Nanobody variants against acylphosphatase

An aspartate on a strand of acylphosphatase marks this site, with helices beside it presenting two glutamates, an arginine and a pair of leucines to the nanobody. None of the binders described here has been made or assayed, and all structures and outcomes are computed.

Target sequence: MTTNNNGQAEERRAKTVRVLIKGRIQGVFYRNWTVENARELGMNGWVRNRRDGSVEALFSGDTQLVDRMVEKCRCGPNGASVTGVQVHPSSETAGDGFQKKPTL

Starting nanobody: QVQLVESGGGLVQAGGSLRLSCAASGFTVSDYIMAWFRRAPGKEREFVAAIIGKKGIPYYTDSVKGRFTISRDHAKNTVSLQMNSLRPEDTAVYYCARHKGKSFSESTSAIGYWGQGTRVTVSA

Here is the predicted structure of the unmutated complex.
Amino acid sequence: MTTNNNGQAEERRAKTVRVLIKGRIQGVFYRNWTVENARELGMNGWVRNRRDGSVEALFSGDTQLVDRMVEKCRCGPNGASVTGVQVHPSSETAGDGFQKKPTL
Amino acid sequence: QVQLVESGGGLVQAGGSLRLSCAASGFTVSDYIMAWFRRAPGKEREFVAAIIGKKGIPYYTDSVKGRFTISRDHAKNTVSLQMNSLRPEDTAVYYCARHKGKSFSESTSAIGYWGQGTRVTVSA
Repeated sequence: MTTNNNGQAEERRAKTVRVLIKGRIQGVFYRNWTVENARELGMNGWVRNRRDGSVEALFSGDTQLVDRMVEKCRCGPNGASVTGVQVHPSSETAGDGFQKKPTL
Repeated sequence: QVQLVESGGGLVQAGGSLRLSCAASGFTVSDYIMAWFRRAPGKEREFVAAIIGKKGIPYYTDSVKGRFTISRDHAKNTVSLQMNSLRPEDTAVYYCARHKGKSFSESTSAIGYWGQGTRVTVSA
């Protein structure tokens, strides 16, 4: 359905992405760093370790702030060595707030 | 009881400046996402600026970037909007707002509490 600029502008300014982060990242408090930074940028979602050594996150919020969070993930905290960040659109509904989830 | 009281509105010529203030009571402003919205005559409320998180990250709608500055003062429990280089299209009632949740959105549906508004008129 086509709407006027006002309605479409509000809907276009939010998105949800699922992010897979690879590298030397699980031994450097990457999840806690992610929680702090995502909350500071007003995100809903979650972060978890995966058994293959990667970190997976869901970021839901304002499009510009989600993009900013993803860019932060490419560097990570001090001590992290990020070798890849894969970003996929997601329709998953995030709850209110941002928290860690159990390792999968 | 949550209250938000705006002040600082008025009449100003284009190119001028105004500083809006929002006094908050019943909560600590740094614990919430605080925002300014405005409603121009004949239009819906639209997002202007927000201050997000404990570090106070500012975020602005495109039309006010570089001209408006949002800030907060923990000691006074206030949120302010410094408006410089004002234009006639900035004419509106300005509302202080507190988000109901922990995530930021420009939508009015994300807002849990509104102030009464303070009128800003920018003449040519």

Numbering is sequential along each chain and follows no antibody scheme. At the start, CDR2 lies against target Glu40, Leu41, Asp62, Gln64 and Leu65. CDR3 shares Asp62 and Leu65 and also reaches target Arg13, Gly42, Asn44 and Asp96. Each mutant is built on and compared with the current lead, initially the starting nanobody.

1. I52V+S103F alters Ile52, which rests against target Leu41, and Ser103, which hydrogen-bonds to target Asn44. Predicted affinity for this mutant goes down. The model finds no reliable placement for it, so new contacts cannot be read. Valine may fall short of the leucine, or phenylalanine may crowd a polar spot, but the two effects cannot be separated.

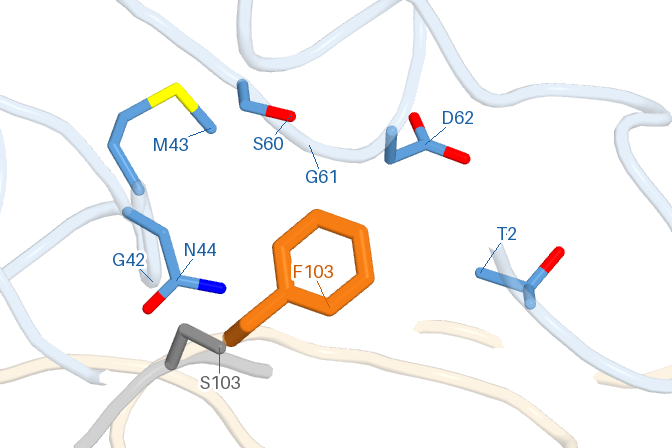
S103F near target Gly42, Asn44 and Asp62, with the old side chain in gray, the new one in orange and target residues in blue. In every panel, a dashed line is a polar contact in that particular model; some don't hold up in repeat predictions, and the text doesn't count them.

2. E106R reverses the charge of a CDR3 glutamate that forms a salt bridge with target Arg13 and lies close to target Asp62. The change seems to help predicted binding, and the mutant becomes the current lead. Arg106 now pairs with Asp62 and lies against Arg13 despite their shared charge. Each arrangement has one attraction and one repulsion, so pairing with the aspartate, along with the added packing, is probably worth more.

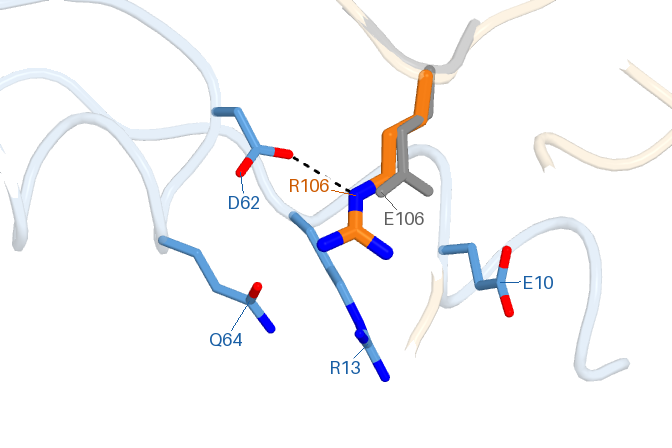
E106R among target Glu10, Arg13, Asp62 and Gln64.

3. R106N puts a short, neutral amide in place of the arginine that contacts target Asp62 and Arg13. Relative to the current lead, it makes the modelled interaction weaker. Asn106 only grazes target Glu10, the nanobody shifts, and its Tyr59 loses a hydrogen bond to target Gln64. Asparagine likely lacks the reach and charge to hold the aspartate.

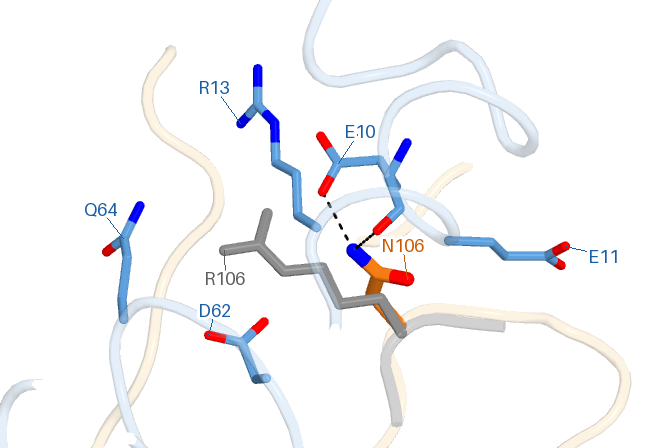
R106N with target Glu10, Arg13 and Asp62.

4. K102R+R106E changes Lys102, which has a backbone hydrogen bond with target Asp96, and returns Arg106, the partner of target Asp62, to glutamate. The pair is strongly unfavorable for predicted binding. No dependable complex emerges. Placing an acid beside Asp62 again is a plausible cause, in line with mutant 2, though K102R may add to the loss.

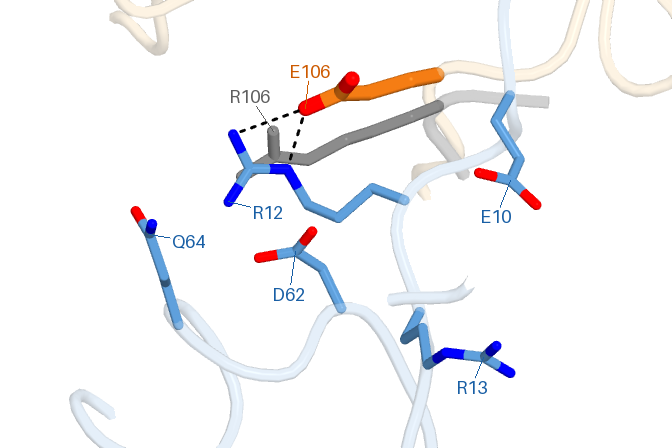
R106E with target Glu10, Arg13, Asp62 and Gln64.

5. G53A+T108H enlarges Gly53, which only brushes target Glu40, and Thr108, which has no lasting target contact. Placed in the current lead, these mutations shift computed binding sharply for the worse. The binding mode becomes uncertain, and the sparse original contacts do not explain why. One possibility is that CDR2 needs glycine's small size or backbone freedom, but the histidine could also be responsible.

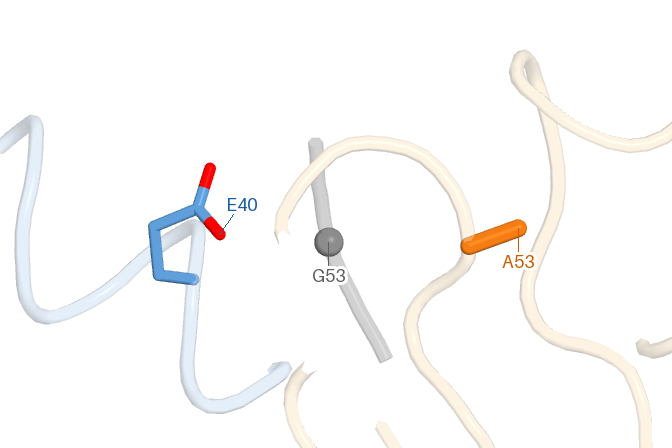
G53A near target Glu40, with the mutant laid onto the earlier design's pose.

6. G101N+S103T changes Gly101, in marginal contact with target Asp96, and Ser103, hydrogen-bonded to target Asn44. The predicted verdict is an improved binder, and both mutations join the current lead. Thr103 keeps the hydrogen bond and also presses against Asn44, while Asn101 has no stable partner. Elsewhere, binder Ile57 gains contact with target Glu40 and Leu41, and binder Lys102 loses its bond to Asp96. Threonine's added methyl may tighten the fit while preserving the hydroxyl, although neither mutation is tried alone.

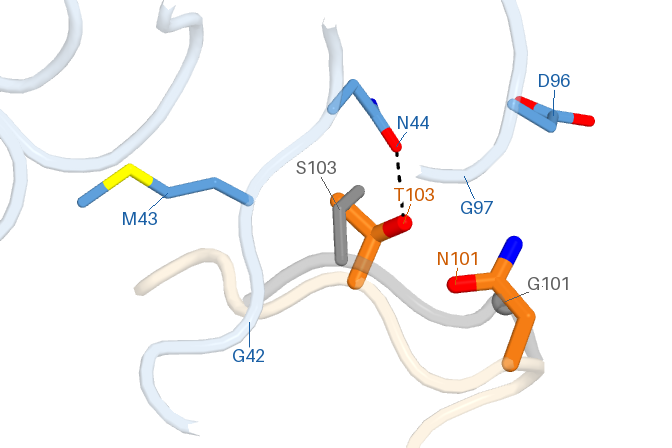
G101N+S103T with target Gly42, Asn44 and Asp96.

7. Y59H replaces a CDR2 tyrosine that hydrogen-bonds to target Asp62 and Gln64 and rests on both, as well as on Leu65. Predicted affinity goes up, and His59 is carried forward. It touches the same three residues and keeps the bond to Asp62. The nanobody's own Asp62, in the framework, now bonds to target Gln64, and its Ser107 bonds to and lies against target Glu10. The smaller ring may let these neighboring parts of the binder settle closer.

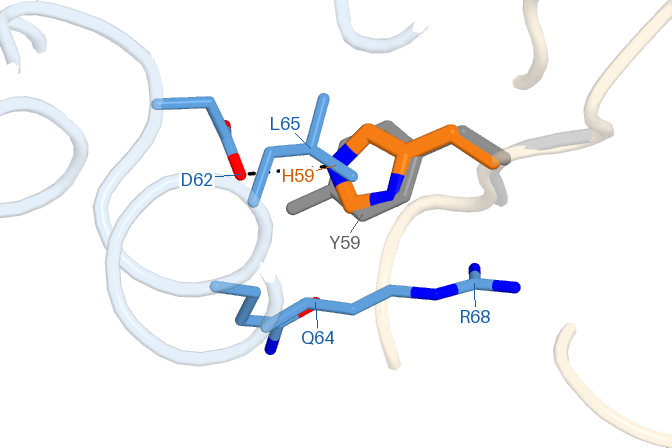
Y59H against target Asp62, Gln64, Leu65 and Arg68.

8. T108V swaps a hydroxyl for a methyl on Thr108, which makes no persistent contact with the target. The change seems to do essentially nothing to predicted binding, and the current lead keeps threonine. Val108 also stays clear of the target, and binder Ser107 loses its packing against target Glu10 at no evident cost. A substitution of similar shape is probably easy to accommodate here.

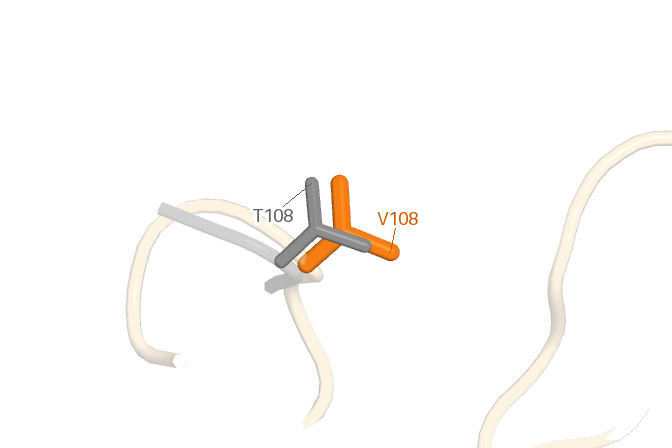
T108V, with no target residue close enough to be drawn.

9. K54Y+R106D changes Lys54, which has a backbone hydrogen bond with target Glu40, and Arg106, salt-bridged to target Asp62. Relative to the current lead, the modelled interaction is much weaker. Tyr54 keeps the backbone bond and adds packing against Glu40. Asp106 pairs with target Arg13 but brings negative charge near Asp62, as the starting glutamate does. That repulsion and the lost bridge to Asp62 are the likelier cause, though the tyrosine cannot be excluded.

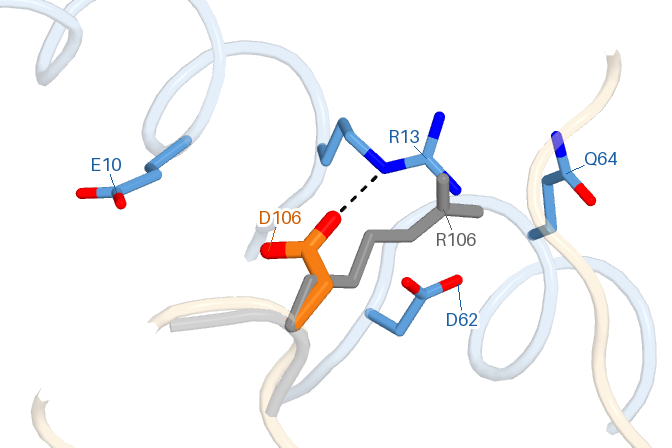
R106D among target Glu10, Arg13, Asp62 and Gln64.

10. K55E reverses the charge of a lysine that lies along target Glu40 and shares a backbone hydrogen bond with it. The mutation is unfavorable for predicted binding. Glu55 retains both contacts, so they do not account for the drop. Electrostatics may, since an acid now sits beside an acid.

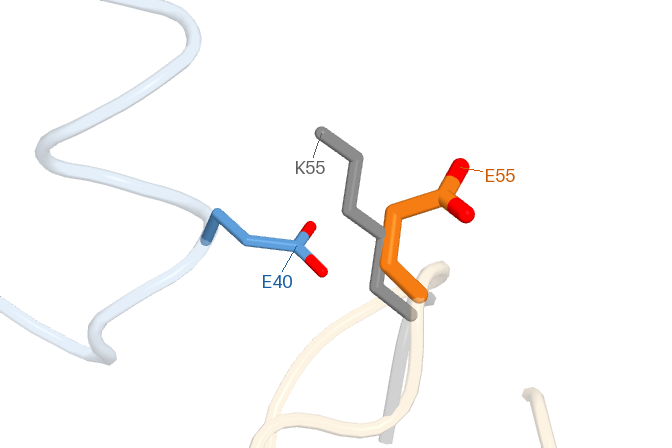
K55E beside target Glu40.

11. K55H+F104K changes that same lysine at target Glu40, along with Phe104, which covers target Asp62 and Leu65 and bonds backbone to backbone with target Gly42. In the current lead, the pair shifts computed binding steeply downward. The mutant cannot be placed with confidence. Lysine is presumably a poor substitute for an aromatic ring against leucine, even with an aspartate nearby, but the share due to His55 is unknown.

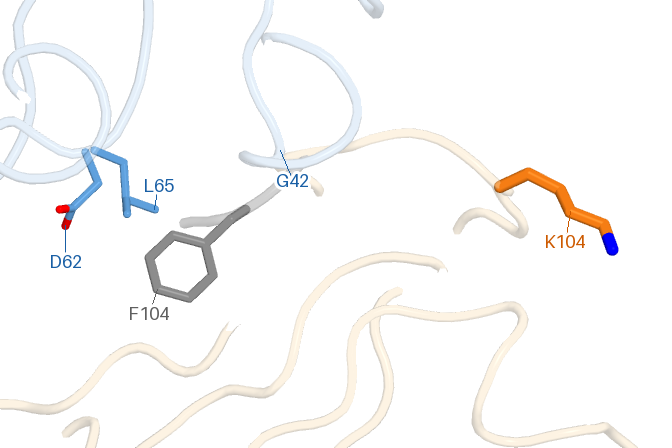
F104K near target Gly42, Asp62 and Leu65, with the mutant laid onto the earlier design's pose.

12. I57K introduces a charge where isoleucine nestles against target Glu40 and Leu41. The predicted verdict is a severely impaired binder. No trustworthy pose results, and here a single mutation is responsible. The position probably needs nonpolar packing against the leucine, which attraction to the neighboring glutamate cannot replace.

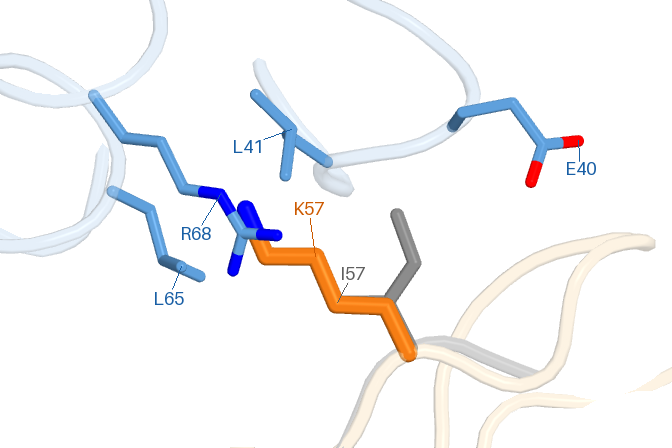
I57K near target Glu40, Leu41, Leu65 and Arg68, with the mutant laid onto the earlier design's pose.

13. H59W enlarges the ring that hydrogen-bonds to target Asp62 and also touches target Gln64 and Leu65. Predicted affinity for this mutant falls. Trp59 still meets Gln64 and Leu65 but no longer engages the aspartate. Binder Ile57 loses contact with target Leu41, and the framework Asp62 loses its bond to target Gln64. Taken with the tyrosine result, this suggests that a compact, hydrogen-bonding ring fits best.

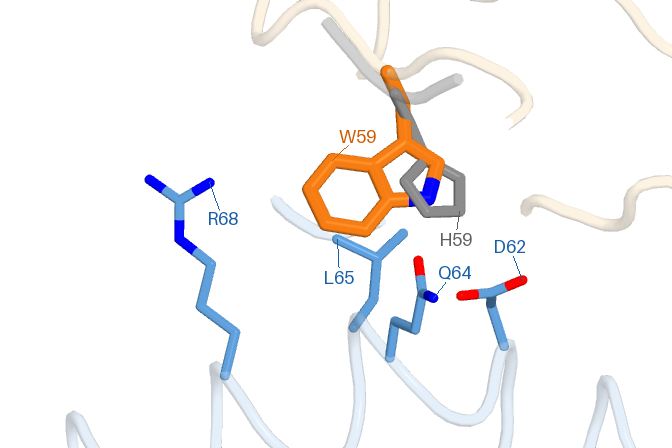
H59W against target Asp62, Gln64, Leu65 and Arg68.

14. S109R puts a long, positive side chain on a residue that only skims target Glu10. The change seems to make no real difference to predicted binding, and serine stays. Arg109 finds no steady partner, so it likely points into solvent. Having an acid nearby does not guarantee a salt bridge.

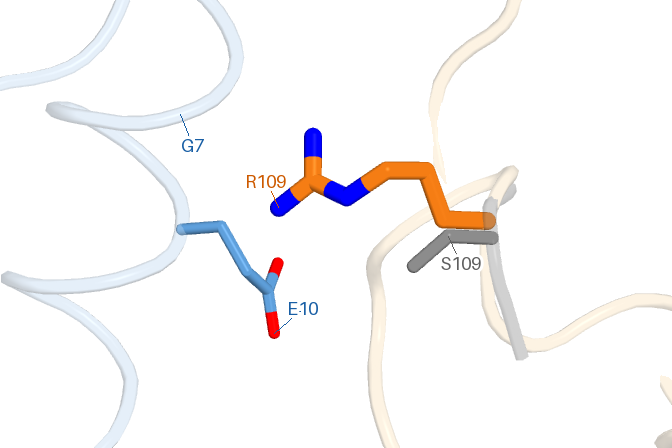
S109R near target Gly7 and Glu10.

15. T103L+F104Y alters Thr103, bonded to target Asn44, and Phe104, which contacts target Gly42, Asp62 and Leu65. The combination is highly unfavorable for modelled binding. It yields no well-defined complex. Leucine cannot supply a side-chain hydrogen bond, and tyrosine's hydroxyl may not fit where the phenyl ring sits, so either could be at fault.

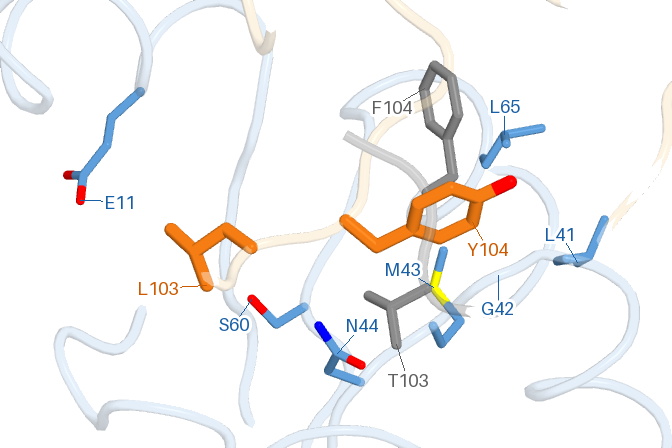
T103L+F104Y with target Leu41, Gly42, Asn44 and Leu65.

16. R106S shortens the arginine that pairs with target Asp62 and leans on target Arg13. Relative to the current lead, it weakens the predicted interaction. Ser106 scarcely reaches Arg13, the salt bridge is gone, and binder Ser107 lets go of target Glu10. As with asparagine, simply removing the repulsion with Arg13 appears not to make up for arginine's length and charge.

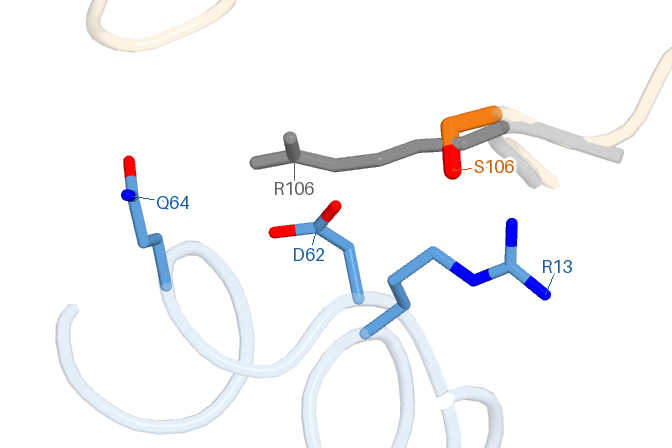
R106S with target Arg13, Asp62 and Gln64.

17. I52Y+K102N changes Ile52, seated against target Leu41, and Lys102, now in only faint contact with target Gly42. Placed in the current lead, the pair shifts predicted binding far in the unfavorable direction. The model settles on no convincing pose. A bulky tyrosine may disrupt the fit at Leu41, but neither position is ever varied alone.

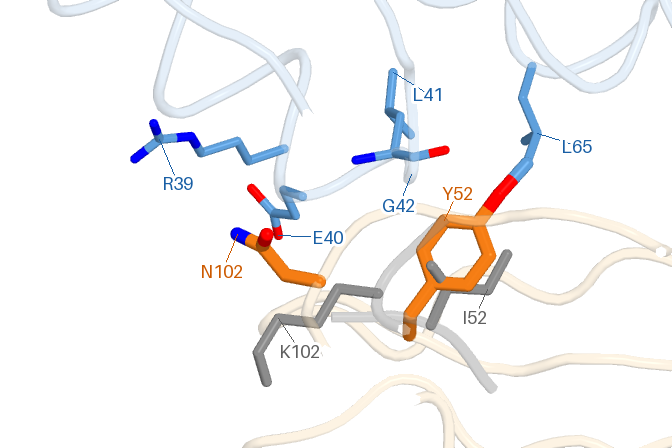
I52Y+K102N with target Glu40, Leu41, Gly42 and Leu65.

The best design overall is mutant 7, which carries Y59H+G101N+S103T+E106R. It is predicted to bind far better than the starting nanobody, and its interface is modelled with confidence.

Final sequence: QVQLVESGGGLVQAGGSLRLSCAASGFTVSDYIMAWFRRAPGKEREFVAAIIGKKGIPHYTDSVKGRFTISRDHAKNTVSLQMNSLRPEDTAVYYCARHKNKTFSRSTSAIGYWGQGTRVTVSA

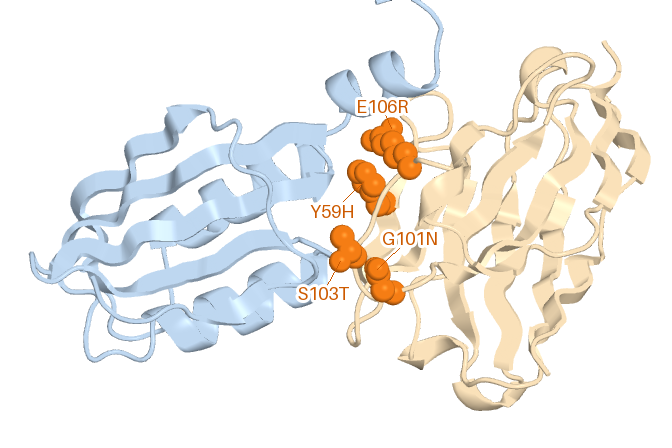
The whole final complex, with the target in pale blue, the binder in pale orange and the side chains that differ from the start as orange spheres.

The predictions favor a binder that surrounds target Asp62 with three side chains: a long, positive arginine at 106, a compact hydrogen-bonding histidine at 59, and a phenylalanine at 104 that also covers target Leu65. A small hydroxyl-bearing residue at 103, threonine in the best design, suits target Asn44. In CDR2, they favor keeping Ile57 against target Leu41 and Lys55 beside target Glu40, where binder positions 54 and 55 make backbone hydrogen bonds. Binder Ser105 and Ser107 add hydrogen bonds to target Glu10, as do framework Asp62 and Lys65 to target Gln64.

The predictions disfavor an acidic or short neutral residue at 106, glutamate at 55, lysine at 57 and larger rings at 59. Replacing Ile52, Gly53 or Phe104, or putting a large nonpolar residue at 103, also looks risky, though that evidence comes only from paired mutations. Despite the site's several acids, added positive charge is favored only where it reaches a partner without displacing nonpolar packing.